The target is a DnaA N-terminal domain-containing protein from an unclassified Bosea, possibly just one domain of it: MAVVPWYDEDDFADLLAIGGHDTDPRQSYQIWYRSAMQSVDDLLRAGNAVAFVTIKPQAYVTWLAGRENTPEMRRRYAEHLATEPREKADAAEANRLG

The starting design is a 79-residue minibinder: MSEEEKYKVIKYTYKNGDKIVNIYEIITPRYTRYNIYYEDKEKKEKKLLFIEILYKKGSKAYDAIIEFIKKRIKSLLEQ

The predicted pose of the binder on its target:
């Protein structure tokens, strides 16, 4: 399962405002979106399961608790969000198959 | 408590000759999950695509992901 951090356009400025060495405060959402969707397509072509996890920047900053904003930390936060719903979804899927 | 977890499962089936796509749309209060099962009976090939979208009602990002999923399904049936 490849967990992909995702953002609404309206939240993108708030994401960039967090900062980080990999972020450019002048990056457009459109440029980010094109690159992100290409990466997702590559993951799917390689046979990976994909989970789009929409991140709210304010909640992410709280979870980050002063740690550095990095691509790995954004992915870990998305994985954190996906784990709890995934456990419930796996139970529901097991019931459907049984 | 099972009453706390309301969800809906909707199944879609699409065929193009020996190619079959079965899609399970699992809708919960928190996310929508697509379990996509592709089979090609002639080539004896199977592919699994699992896509989850944490729920964001009315967002442009959500709609764009749905369009991406539709294109991927079409590509599987036409490959």
């Amino acid at each position: 399962m490849a967990v992909v951090p995702w953002y609404d356009e309206d939240d993108f400025a708030d994401l960039l405002a967090i900062g980080g060495h990999d972020t450019d405060p002048r990056q457009s959402y459109q440029i980010w979106y094109r690159s992100a969707m290409q990466s997702v397509d590559d993951l799917l072509r390689a046979g990976n399961a994909v989970a789009f996890v929409t991140i709210k920047p304010q909640a992410y900053v709280t979870w980050l608790a002063g740690r550095e904003n990095t691509p790995e930390m954004r992915r870990r936060y998305a994985e954190h969000l996906a784990t709890e719903p995934r456990e419930k979804a796996d139970a529901a899927e097991a019931n459907r198959l049984g | 408590m099972s009453e706390e977890e309301k969800y809906k499962v909707i199944k879609y089936t699409y065929k193009n000759g020996d190619k079959i796509v079965n899609i399970y749309e699992i809708i919960t209060p928190r996310y929508t999950r697509y379990n996509i099962y592709y089979e090609d009976k002639e080539k004896k090939e199977k592919k699994l695509l699992f896509i989850e979208i944490l729920y964001k009602k009315g967002s442009k990002a959500y709609d764009a992901i749905i369009e991406f999923i539709k294109k991927r399904i079409k590509s599987l049936l036409e490959q």

At the site, the binder's fourth strand pairs with a target strand through backbone hydrogen bonds to target Val50 and Phe52. The binder's helix covers a largely hydrophobic patch that includes target Trp6, Met37, Val40 and Leu44, while its other strands reach the charged helix around target Asp90, Glu93 and Arg96.

All structures and binding effects here are computed, and none was measured. Each mutant makes one replacement in the template, meaning the best design so far, and only an improvement is carried forward.

What happens on changing leucine 54 to lysine in the binder's fourth strand?

Result: The modelled interaction gets weaker. Leu54 makes a backbone hydrogen bond with target Phe52 and rests against target Val53 and Pro85. The mutant cannot be placed reliably, so its contacts are unknown, but a charged side chain probably suits these nonpolar neighbours poorly.

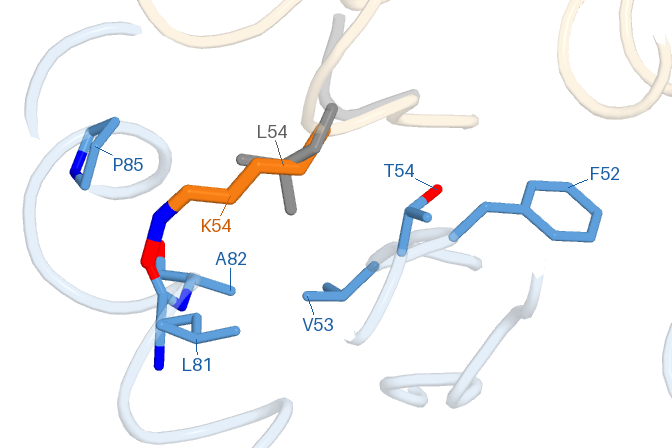
Leucine 54 to lysine, with the old side chain in gray, the new one in orange and target residues, including Phe52, Val53 and Pro85, in blue. These views use one predicted model apiece and draw its polar contacts as dashes; some don't hold up in repeat predictions, and the text doesn't count them.

How does alanine 61 to valine, in the binder's helix, fare?

Result: This mutant is a poorer predicted binder. Ala61 sits against target Asp8, and with valine the model finds no dependable arrangement. The branched side chain may crowd this spot, or may simply suit a helix less well.

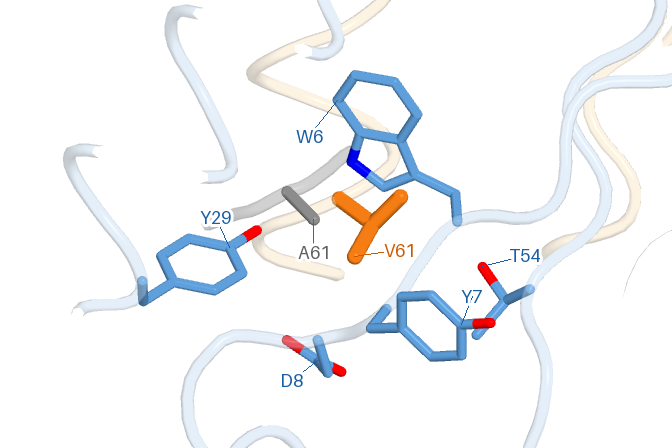
Alanine 61 to valine, beside target Trp6, Asp8 and Tyr29.

What follows from glutamate 52 to phenylalanine in the binder's fourth strand?

Result: The replacement is predicted to be neutral. Glu52 touches target Ala51 and bonds through its backbone to target Val50 and Phe52, whereas the new ring lies against target Phe52. The binder shifts, losing the contacts of its Leu49 and Phe50 while gaining others with target Ala82, Arg86 and Ala89. These changes may offset each other.

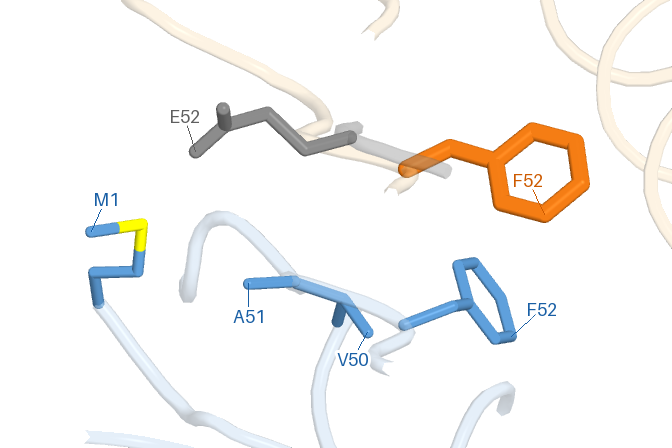
Glutamate 52 to phenylalanine, with target Val50, Ala51 and Phe52.

What does alanine 61 to glycine do in the binder's helix?

Result: Predicted binding is about the same. Packing against target Asp8 gives way to hydrogen bonds from the glycine backbone to target Trp6 and Asp8, and binder Leu54 gains a backbone bond with target Thr54. Together with the valine mutant, this suggests that small size matters at position 61.

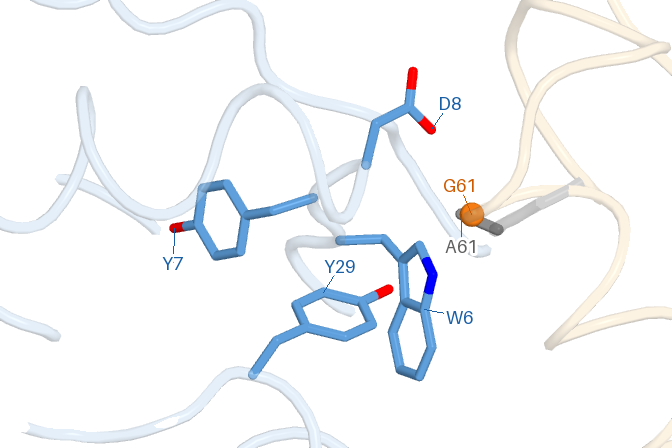
Alanine 61 to glycine, near target Trp6, Tyr7 and Asp8.

And lysine 60 to glutamate, one residue earlier in the same helix?

Result: The mutant is less likely to bind, by the model. Lys60 has no lasting contact with the target, and the mutant's placement is uncertain, so contacts do not explain the loss. Repulsion from nearby target Glu9 is one possibility.

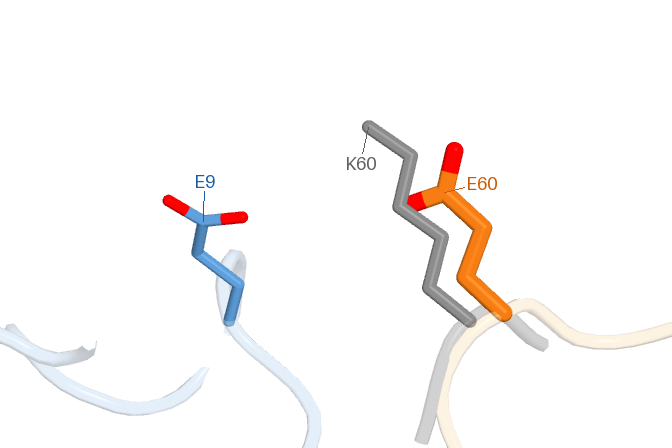
Lysine 60 to glutamate, with target Glu9.

How does the binder's helix take isoleucine 65 to methionine?

Result: The replacement is predicted to be deleterious. Ile65 nestles against the rings of target Trp6 and Phe52, and with methionine no trustworthy complex emerges. Both side chains are hydrophobic, so isoleucine's compact, branched shape may be what fits this aromatic patch.

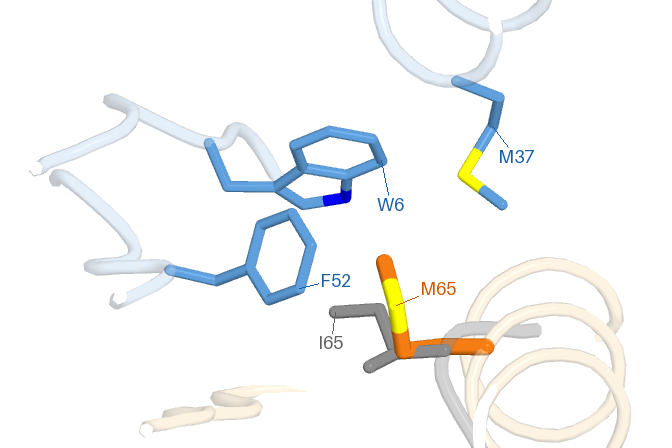
Isoleucine 65 to methionine, among target Trp6, Met37 and Phe52.

What comes of glutamate 52 to lysine, a charge reversal in the binder's fourth strand?

Result: The modelled interaction is essentially unchanged. Lysine keeps the backbone bonds to target Val50 and Phe52 and the contact with target Ala51. Strand pairing uses main-chain atoms, which probably explains why either charge serves.

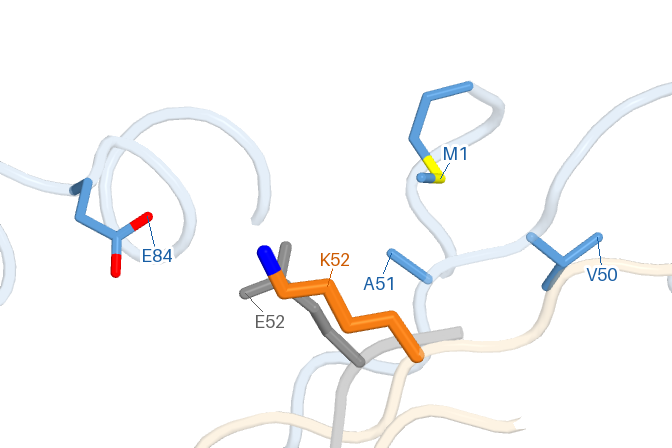
Glutamate 52 to lysine, alongside target Val50, Ala51 and Glu84.

What is the effect of lysine 6 to glutamate, in the binder's N-terminal loop?

Result: The modelled interaction gets stronger, and this mutant becomes the template. Neither residue touches the target consistently. The binder shifts, bringing its Arg30 near the like-charged target Arg86, which would hardly be expected to help. The contacts leave this gain unexplained.

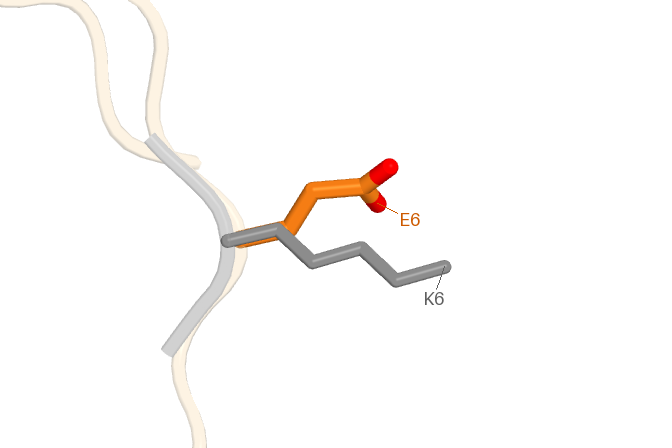
Lysine 6 to glutamate, with the old binder laid onto the new pose and no target residue close enough to draw.

What about glutamate 3 to lysine, in the same loop?

Result: The mutant is an equally good predicted binder, and the template keeps Glu3. Position 3 makes no steady contact in either form. Elsewhere, binder Arg30 and Tyr31 both leave target Arg86, perhaps trading some packing for less repulsion.

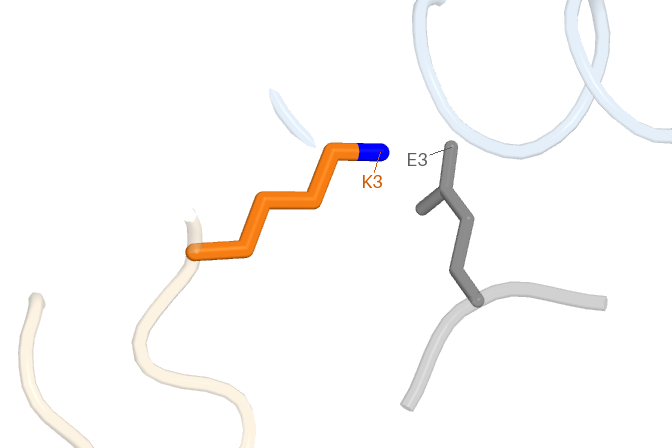
Glutamate 3 to lysine, with the old binder overlaid on the new pose and no target residue within drawing range.

How does phenylalanine 50 to valine play out in the binder's fourth strand?

Result: The modelled interface improves, and valine joins Glu6 in the template. Like phenylalanine, it touches target Ala49 and pairs by its backbone with target Val50, so the ring appears dispensable. Valine's preference for strands may help, as may binder Arg30 moving away from target Arg86, but the local contacts show no clear cause.

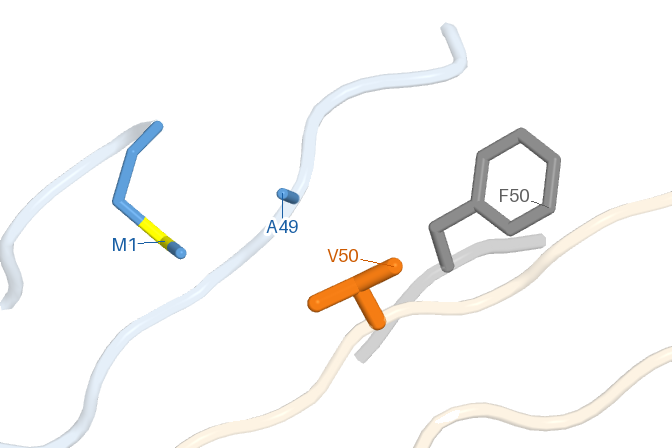
Phenylalanine 50 to valine, next to target Met1 and Ala49.

What happens with tyrosine 12 to lysine, in the binder's first strand?

Result: This replacement is predicted to be neutral and is left behind. Neither side chain engages the target steadily. Binder Arg30 returns to target Arg86 and lies against it, where added packing and like-charge repulsion may roughly cancel.

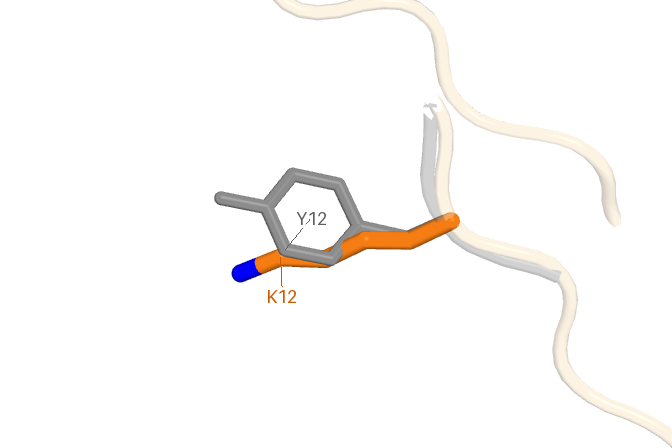
Tyrosine 12 to lysine, with the old binder superposed on the new pose and no target residue near enough to show.

How does tyrosine 31 to methionine, in the binder's third strand, compare with the template?

Result: The mutant is a better predicted binder, so Met31 is carried forward. Tyr31 has no persistent target contact in the template, whereas methionine settles against target Pro85 and Arg86. Binder Thr28 also meets target Ala89, binder Leu49 meets target Leu44, and binder Arg33 forms a salt bridge with target Glu93. A flexible nonpolar chain may follow the target helix better than a rigid ring, letting the sheet sit closer.

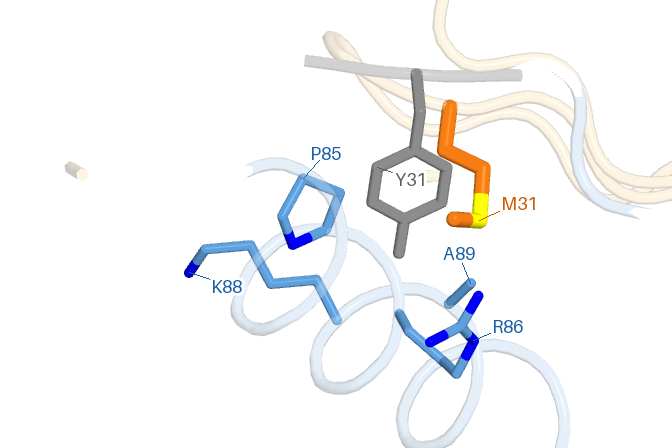
Tyrosine 31 to methionine, with target Pro85, Arg86 and Ala89.

What does isoleucine 51 to methionine do in the binder's fourth strand?

Result: The modelled interface deteriorates. Both residues touch target Leu44 and Phe52, but binder Leu49 loses its contact with target Leu44. New hydrogen bonds to target Thr54 and Asp8 do not compensate, nor does separating binder Arg72 from target Arg45. Branched isoleucine may hold the strand in a better shape for this hydrophobic surface.

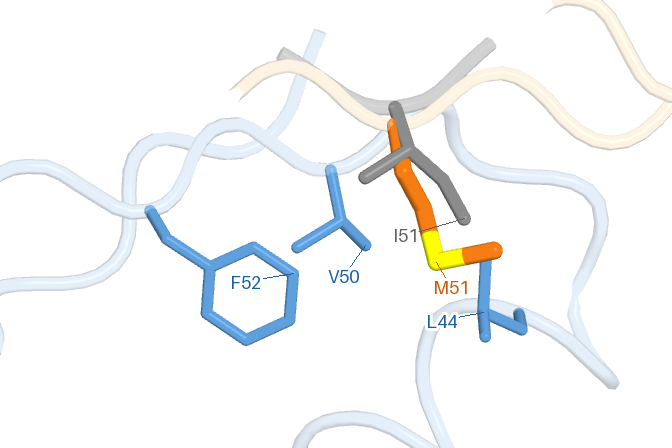
Isoleucine 51 to methionine, beside target Leu44, Val50 and Phe52.

And valine 50 to threonine, in the same strand?

Result: The modelled interaction holds level, and the template retains valine. Threonine preserves the contact with target Ala49 and the backbone bond with target Val50, although binder Leu49 parts from target Leu44. Its similar branched shape seems sufficient despite the polar hydroxyl.

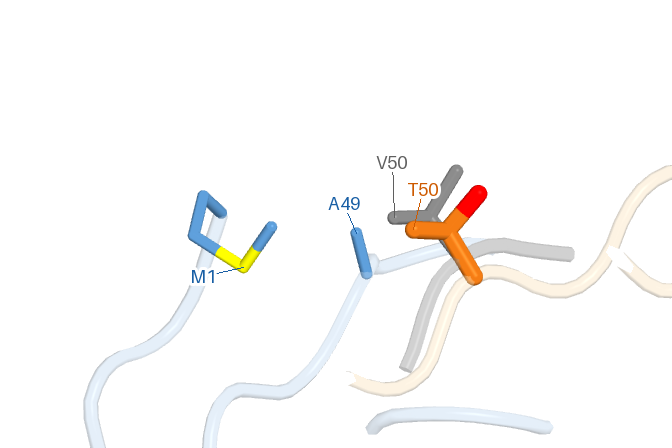
Valine 50 to threonine, near target Met1 and Ala49.

What follows from leucine 54 to serine, farther along that strand?

Result: By the model, this mutant is less likely to bind. Serine keeps the backbone bond to target Phe52 but loses leucine's hydrogen bonds to target Thr54 and its packing with target Val53, Ala82 and Pro85. Binder Met31 also loses target Arg86, and binder Arg33 its salt bridge to target Glu93. Together with the lysine mutant, this points to a need for nonpolar bulk.

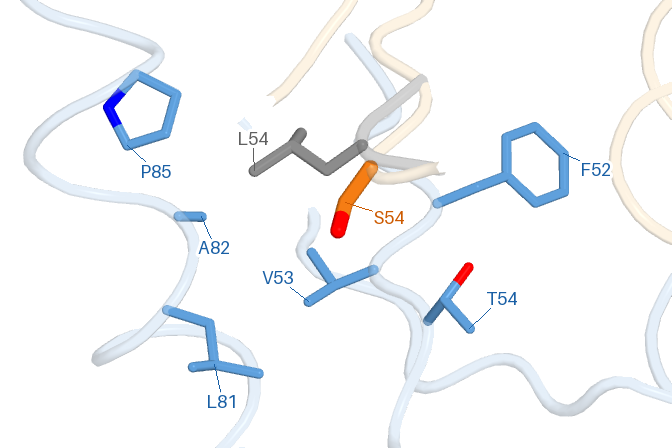
Leucine 54 to serine, among target Val53, Thr54, Ala82 and Pro85.

How does lysine 56 to glycine fare, in the loop before the binder's helix?

Result: The replacement is predicted to be beneficial and enters the template. Lys56 has no stable target contact, and glycine only grazes target Thr54. Binder Arg30 gains contact with target Glu84, while binder Leu49 loses target Leu44. With so little direct contact, the benefit may come from glycine letting the loop turn more easily.

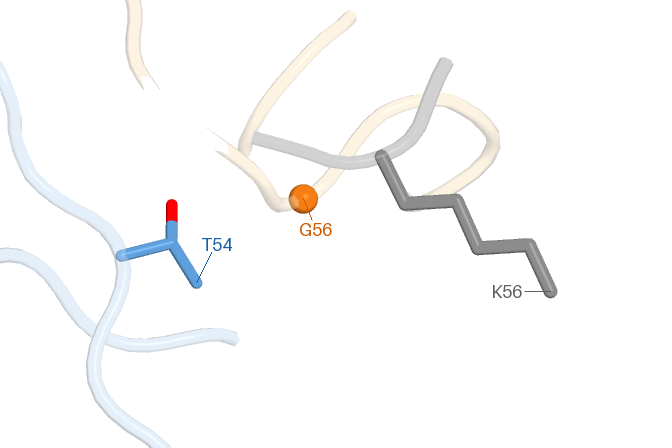
Lysine 56 to glycine, with target Thr54.

What is the effect of arginine 72 to threonine, in the binder's helix?

Result: The modelled interface neither improves nor deteriorates, so Arg72 stays. Arginine forms a salt bridge with target Asp41 but also lies near target Arg45, and threonine engages neither. Removing an attraction and a repulsion together plausibly leaves little net change.

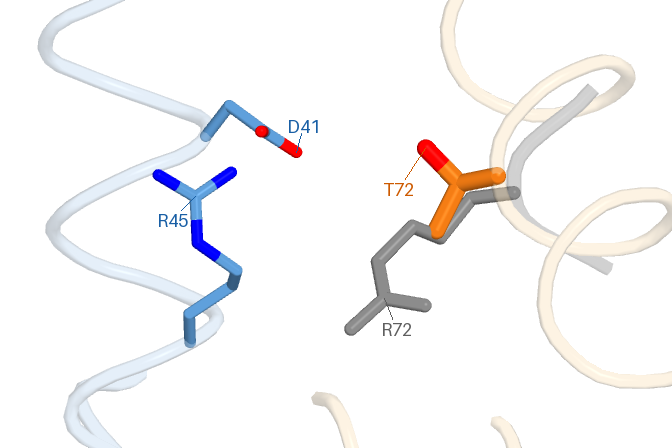
Arginine 72 to threonine, beside target Asp41 and Arg45.

The best design overall carries lysine 6 to glutamate, phenylalanine 50 to valine, tyrosine 31 to methionine and lysine 56 to glycine. It is a far better predicted binder than the start, and its interface is modelled with confidence.

Its sequence is: MSEEEEYKVIKYTYKNGDKIVNIYEIITPRMTRYNIYYEDKEKKEKKLLVIEILYGKGSKAYDAIIEFIKKRIKSLLEQ

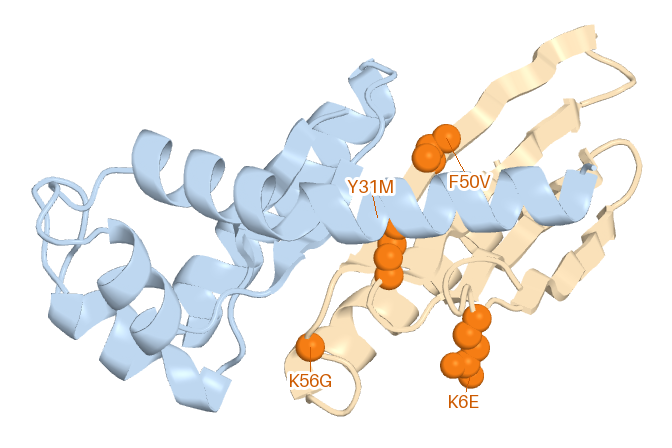
The whole final complex, with the target in pale blue, the binder in pale orange and the side chains that differ from the start as orange spheres.

For this target, the predictions favor a binder strand, positions 50 to 54, that pairs with the backbone of target Val50, Phe52 and Thr54. Along it, they favor a small branched residue at 50, isoleucine at 51 and leucine at 54, while 52 accepts either charge or an aromatic ring. In the binder's helix, they favor alanine or glycine at 61 and isoleucine at 65, against target Trp6 and Phe52. Binder Phe68 covers the adjoining hydrophobic patch and binder Arg33 bridges to target Asp90 and Glu93, though no mutant tests either. The salt bridge from binder Arg72 appears optional.

Around this core, the predictions favor methionine at binder position 31, against target Pro85 and Arg86, along with glycine at 56 and, for unclear reasons, glutamate at 6. They argue against polar or charged residues at 54, valine at 61, glutamate at 60, and methionine in place of the isoleucines at 51 and 65.